Interviewer: What is the target, and where does the binder sit?

Designer: The target is the divalent-cation tolerance protein CutA. A 72-residue minibinder lays two helices across a site made of target helices, strands, loops and the C-terminal tail. All structures and outcomes here are computed predictions, untested by experiment.

Interviewer: The target sequence is MLESTSSARIVMTTVVSPEEGTRLGRALVEERLAACATLLPPVHSVYRWHDQIESSAETLLLLKTAVDQLPALESRLQELHSYQTPEFLVLAIEAGSHTYLHWLRSCLGAAMETTV

The starting binder is GIEELRRERAAAREIAKELRKILKGDADIIRHGDDSEEKERARKNFAPVVKILAATESLAFRLLRAIRRLEQ

In silico complex, binder last:
């Protein structure tokens, strides 16, 4: 059954390589800050940095989580991430199947000391 | 006992912090560097360091879980 949700979120970030994405995803899932982490095939990013246009190959990482986890997730991702200013973009999930959304919430913890 | 596990975890966390600093430097060169040889060396260093870091972080997590079990 399709169910509206106000709490489910997808967080987007980019990393240097698939191996870095796996490292971050595993840590964040183990610490219950995300229910799952999905790596997309490598992409090319184009952006302005110190007033110059740069491009680089990177890996896009999608984290499924909930709104109540976002402050801890952002803090932990900043700590773990190899970029100085990592991308942290939050997208709302409008709706999902009841069983999937239930599973997603069951994967997330209360705030806990998770510093690895 | 529990104090030995705490010392081992603290050591793993310090090693992880140093490895993260190395990755931050490599990532900065890979993304923003202007010397192709320096960028290639950074990419070659990045891969093995991330593997060591992942293993170190996994160890720290397992030690944390062991400590928590003993505190129950």
């Amino acid at each position: 059954m399709l169910e509206s949700t106000s709490s489910a979120r997808i967080v987007m970030t980019t990393v240097v390589s698939p191996e870095e994405g796996t490292r971050l995803g595993r840590a964040l899932v183990e610490e219950r800050l995300a229910a799952c982490a999905t790596l997309l095939p490598p992409v090319h990013s184009v952006y302005r940095w110190h007033d110059q246009i740069e491009s680089s190959a990177e890996t896009l990482l999608l984290l499924k989580t909930a709104v109540d986890q976002l402050p801890a997730l952002e803090s932990r991702l900043q700590e773990l991430h190899s970029y100085q200013t990592p991308e942290f973009l939050v997208l709302a999930i409008e709706a999902g199947s009841h069983t999937y959304l239930h599973w997603l919430r069951s994967c997330l913890g209360a705030a806990m000391e998770t510093t690895v | 006992g529990i104090e030995e596990l705490r010392r081992e975890r603290a050591a793993a966390r310090e090693i992880a912090k140093e490895l993260r600093k190395i990755l931050k430097g490599d990532a900065d060169i890979i993304r923003h560097g202007d010397d192709s040889e320096e960028k290639e060396r950074a990419r070659k260093n990045f891969a093995p360091v991330v593997k060591i870091l992942a293993a170190t972080e996994s160890l720290a997590f397992r030690l944390l879980r062991a400590i928590r079990r003993l505190e129950q």

Is the variant with R31Y and R68K worth pursuing for binding?

Designer: No, it is predicted to bind far worse. In helix 1, binder Tyr31 keeps the arginine's contact with target Tyr83 and adds Val16, Ser56 and a hydrogen bond to the Ala57 backbone. Binder Ile30 loses target Val16, while position 68 stays peripheral. These contacts don't explain so large a drop.

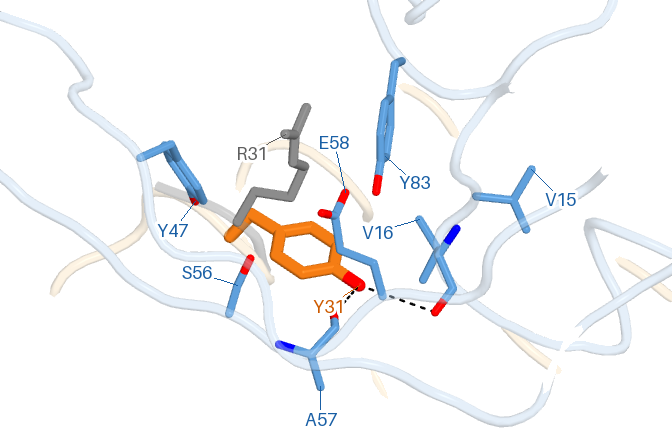
R31Y near target Val16, Ser56, Ala57 and Tyr83, with the old side chain gray, the new one orange and target residues blue. Dashes in these pictures mark polar contacts in a single prediction; the text goes by what most predictions agree on, which may be fewer bonds.

Interviewer: Is R13V with L23A and F46Y worth synthesizing for tighter binding?

Designer: No, expect weaker binding. Binder Tyr46 adds hydrogen bonds to target Glu20 and Ser82, but Val13 gives up the arginine's hydrogen bonds to target Thr115, and binder Ala23 only grazes the surface. The looser hold on the tail may outweigh the gain.

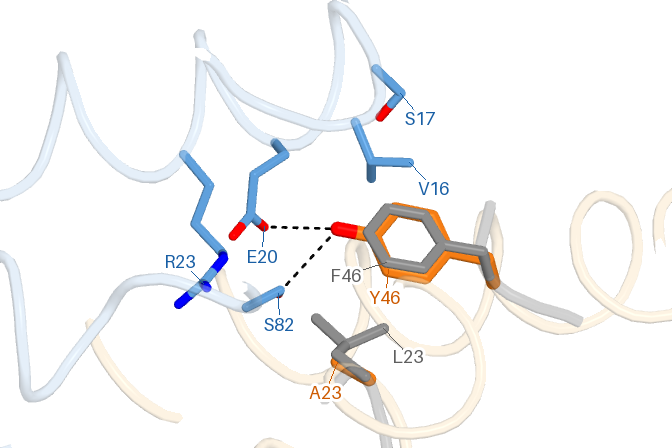
F46Y and L23A near target Val16, Glu20, Arg23 and Ser82.

Interviewer: Does F46H with V50F strengthen, weaken or preserve binding?

Designer: It weakens it greatly, by this estimate. In helix 2, binder Phe46 rests against target Val16, Glu20 and Ser82, whereas His46 hardly reaches Val16. Binder Phe50 keeps the valine's partners, though its bulk might shift the helix. Neither effect is isolated.

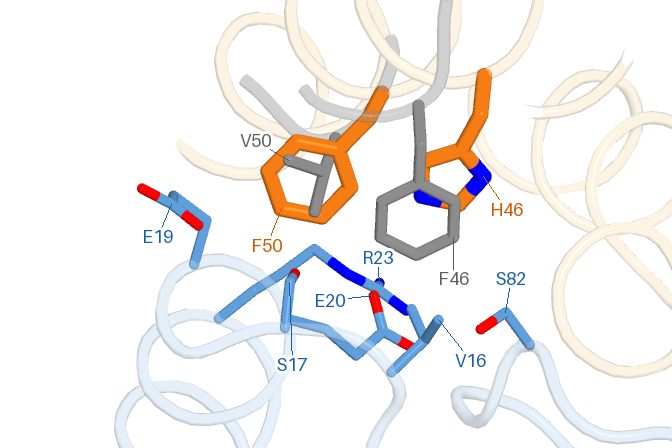
V50F and F46H near target Val16, Glu19, Glu20 and Arg23.

Interviewer: Is K24Q with R43M worth pursuing?

Designer: No, predicted binding is far worse, and the binder has no reliable placement. Binder Lys24 originally hydrogen-bonds to the target's His81 backbone and lies against Ser82. Binder Arg43 has no steady contact here, so losing the lysine seems the likelier cause.

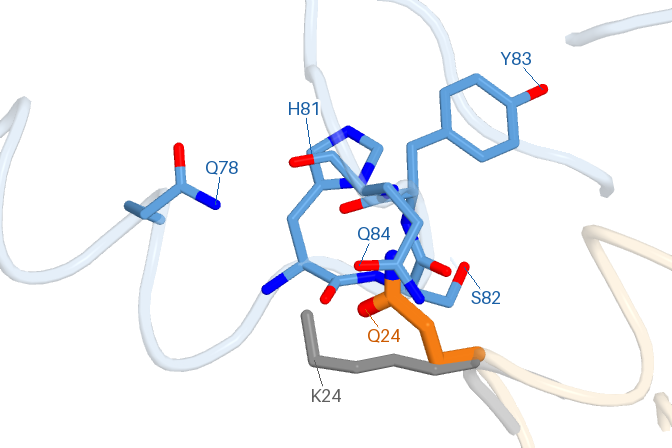
K24Q overlaid on the earlier pose, near target His81 and Ser82.

Interviewer: Would K24V, L53K and E57T together merit synthesis?

Designer: No, they are expected to bind far worse, with no settled pose. They remove binder Lys24's hydrogen-bonding group and Glu57's salt bridge to target Arg23. They also put a lysine where leucine touched that arginine, which could add repulsion.

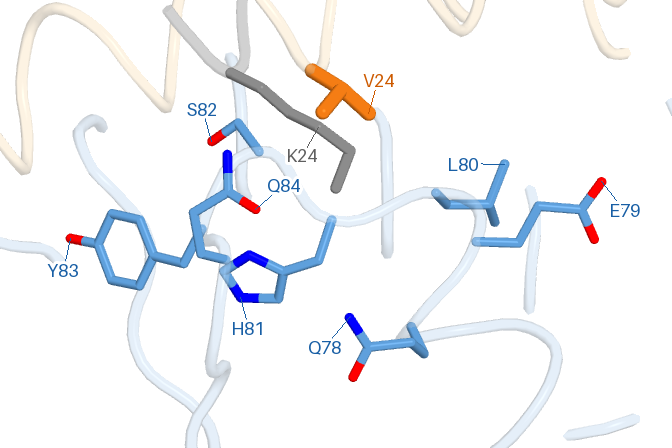
K24V overlaid on the earlier pose, near target His81, Ser82 and Gln84.

Interviewer: What is your estimate for E57R with F61N?

Designer: Much weaker predicted binding, and no trustworthy geometry. The charge facing target Arg23 turns positive, and the binder loses the ring that lies against target Glu30, Glu31 and Val116. Either could be costly.

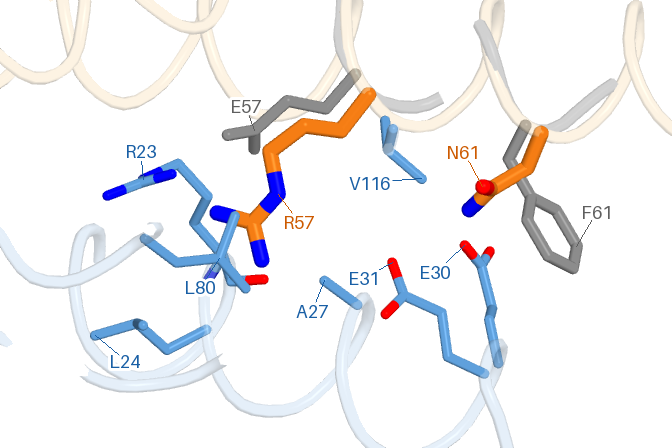
F61N and E57R overlaid on the earlier pose, near target Arg23, Glu30, Glu31 and Val116.

Interviewer: Is L23R with K24I and S58P worth following up?

Designer: No, modelled binding is far worse and the docking is uncertain. Binder Lys24 goes again, and position 23 brings a positive charge near the target's Arg23. Binder Ser58 has no lasting contact, but proline there may disrupt helix 2.

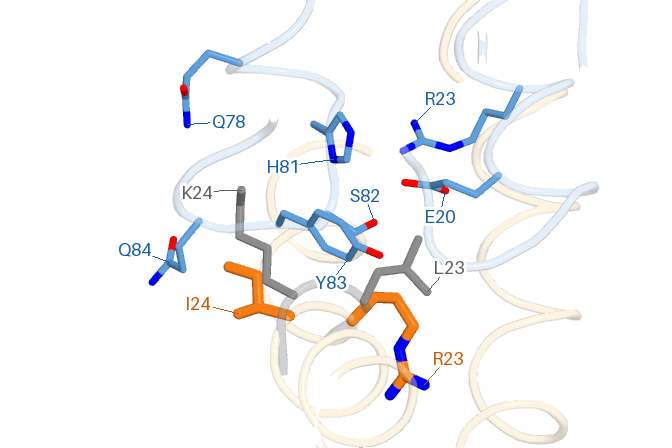
K24I and L23R near target Arg23, His81 and Ser82.

Interviewer: Should I synthesize L23D with E57I for tighter binding?

Designer: No, it is predicted to bind far worse, without a dependable pose. Binder Ile57 cannot form the salt bridge to target Arg23. Binder Leu23 only brushes the target, but a charge in its place might disturb the binder's own packing.

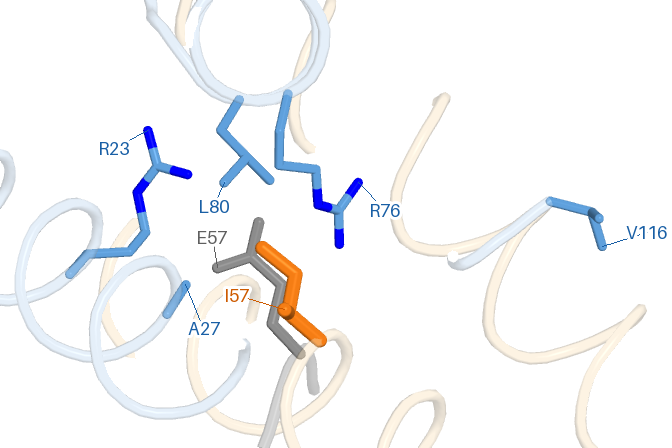
E57I near target Arg23, Arg76 and Leu80.

Interviewer: Do R13Q, A47K and A54V strengthen, weaken or preserve binding?

Designer: They weaken it sharply in the prediction, leaving no clear placement. Binder Arg13's bonds to target Thr115 may be lost, and valine may crowd target Arg23 where binder Ala54 fits. Position 47 has no stable contact beforehand. The starting binder remains the best design so far.

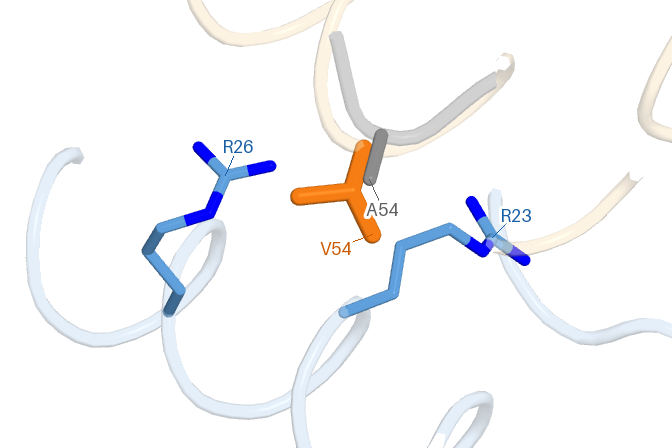
A54V overlaid on the earlier pose, near target Arg23 and Arg26.

Interviewer: Is A60I with L64F worth pursuing?

Designer: Yes, it is predicted to bind better. Binder Ile60 keeps the alanine's contact with target Val116. Where Leu64 only skims target Glu113, binder Phe64 lies against target Thr114, Thr115 and Val116. Binder Arg13 also gains a hydrogen bond to that valine's backbone. Larger hydrophobic side chains plausibly cradle the tail better, and both carry forward.

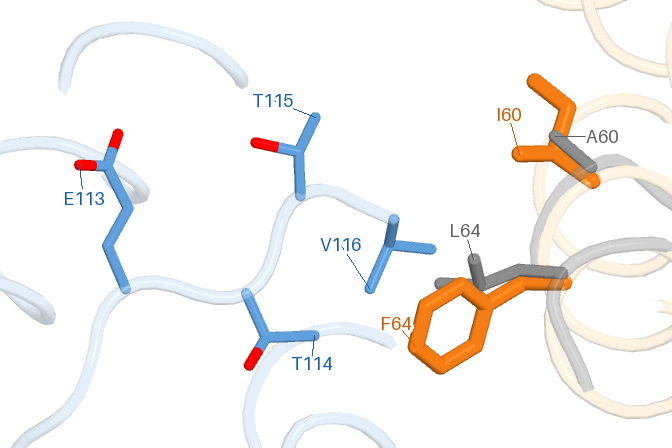
L64F and A60I near target Thr114, Thr115 and Val116.

Interviewer: On that background, is R20E with F46W and L53Y worth synthesizing?

Designer: No, expect far worse binding, with no reliable pose. Binder Arg20 touches target Leu80 and donates a hydrogen bond to the Glu79 backbone, which glutamate cannot do. The bulkier residues at 46 and 53 may also crowd target Val16 and Arg23.

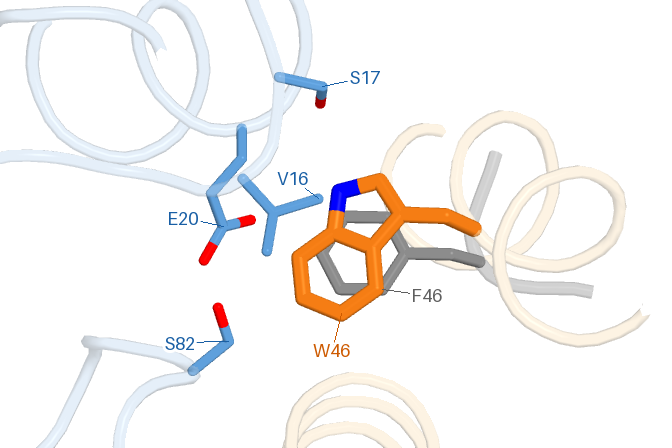
F46W overlaid on the earlier pose, near target Val16, Glu20 and Ser82.

Interviewer: What is your estimate for L23M with I30L?

Designer: Binding weakens, as modelled. Binder Met23 sits more closely against target Arg23 and Ser82, but Leu30 nearly loses the isoleucine's contact with target Val16. Binder Arg20 also loses its bond to target Glu79. The losses apparently outweigh the gain.

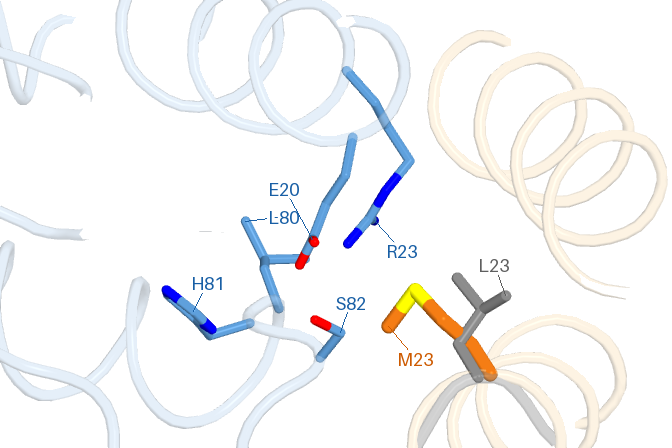
L23M near target Arg23 and Ser82.

Interviewer: Is L19Y with L53V worth pursuing?

Designer: Yes, predicted binding improves. Binder Val53 touches target Arg23 as leucine did, and position 19 has no steady target contact either way, so the contacts don't explain the gain. Both substitutions join the best design so far.

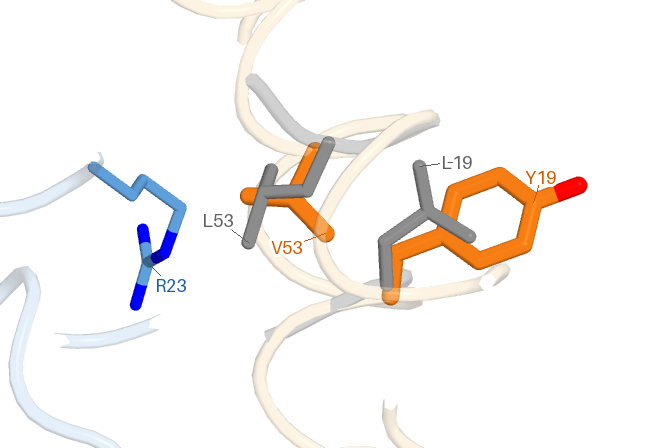
L53V and L19Y, with target Arg23.

Interviewer: Would F46H, V50A and V53L together merit synthesis?

Designer: No, they are expected to bind far worse. Binder Ala50 scarcely reaches target Glu19 and Arg23, which valine covers. Binder His46 keeps target Val16 and Glu20 but loses Ser82, and Leu53 undoes the earlier substitution while still touching target Arg23. Thinner packing at 50 may contribute.

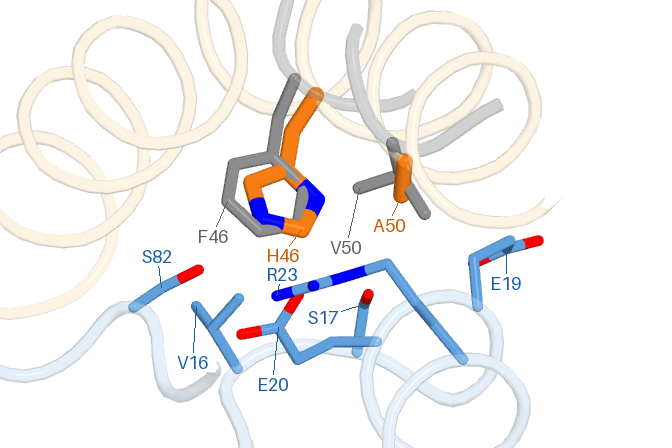
F46H and V50A near target Val16, Glu19, Arg23 and Ser82.

Interviewer: Does V50T with F61I strengthen, weaken or preserve binding?

Designer: It weakens it, by this estimate. Binder Thr50 keeps the valine's partners but is more polar. Binder Ile61 retains target Glu30 and loses Glu31 and Val116, suggesting that the ring's reach matters.

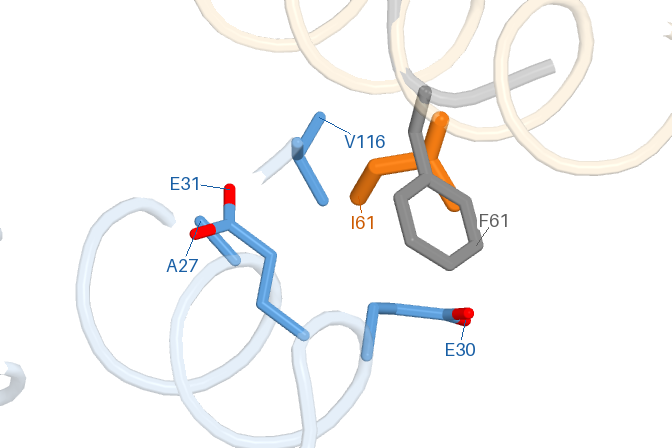
F61I near target Glu30, Glu31 and Val116.

Interviewer: Is F46H with P48D and I52E worth pursuing?

Designer: Yes, it is predicted to bind better. Here binder His46 keeps target Val16, Glu20 and Ser82 and adds a hydrogen bond to Ser82. Binder Arg43 gains one to the target's Val16 backbone, although binder Arg31 loses a salt bridge to target Glu58. Positions 48 and 52 have no steady target contacts, but replacing proline may stabilize helix 2. Histidine also appears in variants that fare badly, so its setting probably matters. All three carry forward.

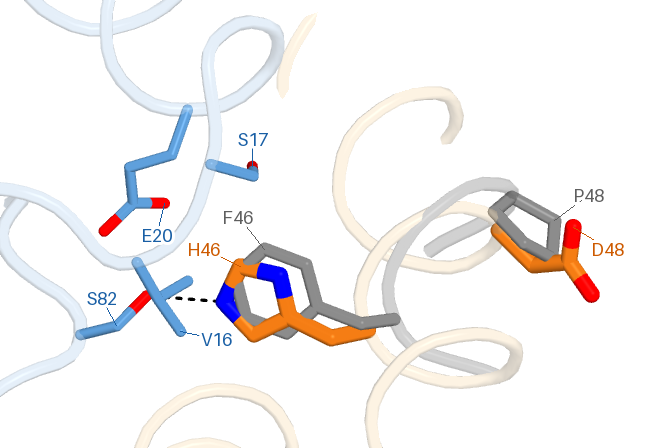
F46H and P48D, with target Val16, Glu20 and Ser82.

Interviewer: Is R31Y with F61Y worth synthesizing for tighter binding?

Designer: No, expect weaker binding. Binder Tyr61 keeps the ring's contacts and adds a hydrogen bond to the target's Glu30 backbone. Binder Tyr31 leans on target Tyr47 but loses the backbone hydrogen bond to it and the contact with target Tyr83. Both variants containing R31Y fall behind, which casts suspicion on it without isolating it.

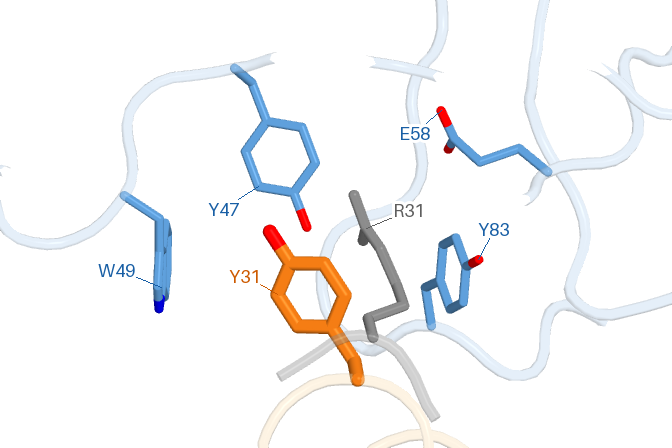
R31Y near target Tyr47, Glu58 and Tyr83.

Interviewer: Which design comes out best overall?

Designer: The one carrying L19Y, F46H, P48D, I52E, L53V, A60I and L64F. It is predicted to bind far better than the start, with a confidently modelled interface.

Its sequence is GIEELRRERAAAREIAKEYRKILKGDADIIRHGDDSEEKERARKNHADVVKEVAATESLIFRLFRAIRRLEQ

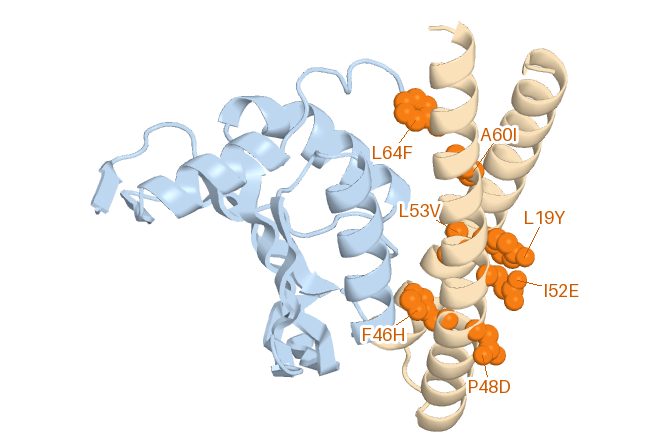
The whole final complex, with the target pale blue, the binder pale orange and side chains that differ from the start as orange spheres.

Interviewer: What does this target want from a binder?

Designer: The substitutions come in groups, so individual preferences are inferences. Around target Arg23, the predictions favor an acidic binder Glu57 beside compact, nonpolar Val50, Val53 and Ala54. Around target Val116, they favor large hydrophobic side chains: binder Ile60, Phe61 and Phe64.

In helix 1, they favor keeping Arg13 and Arg20, with Lys24 bonding to the backbone of the target's His81 loop. Binder Ile30 covers target Val16, Arg31 meets target Tyr47 and Tyr83, and His32 hydrogen-bonds to target Trp49 and Glu54. Binder position 46 suits a modest ring against target Val16, Glu20 and Ser82, with histidine favored in the company of binder Asp48 and Glu52.

They disfavor variants that replace binder Lys24 or Glu57, resize Val50, remove the ring at 61, or bring more positive charge toward target Arg23. An extra hydrogen bond does not by itself signal better predicted binding, particularly when existing contacts are lost.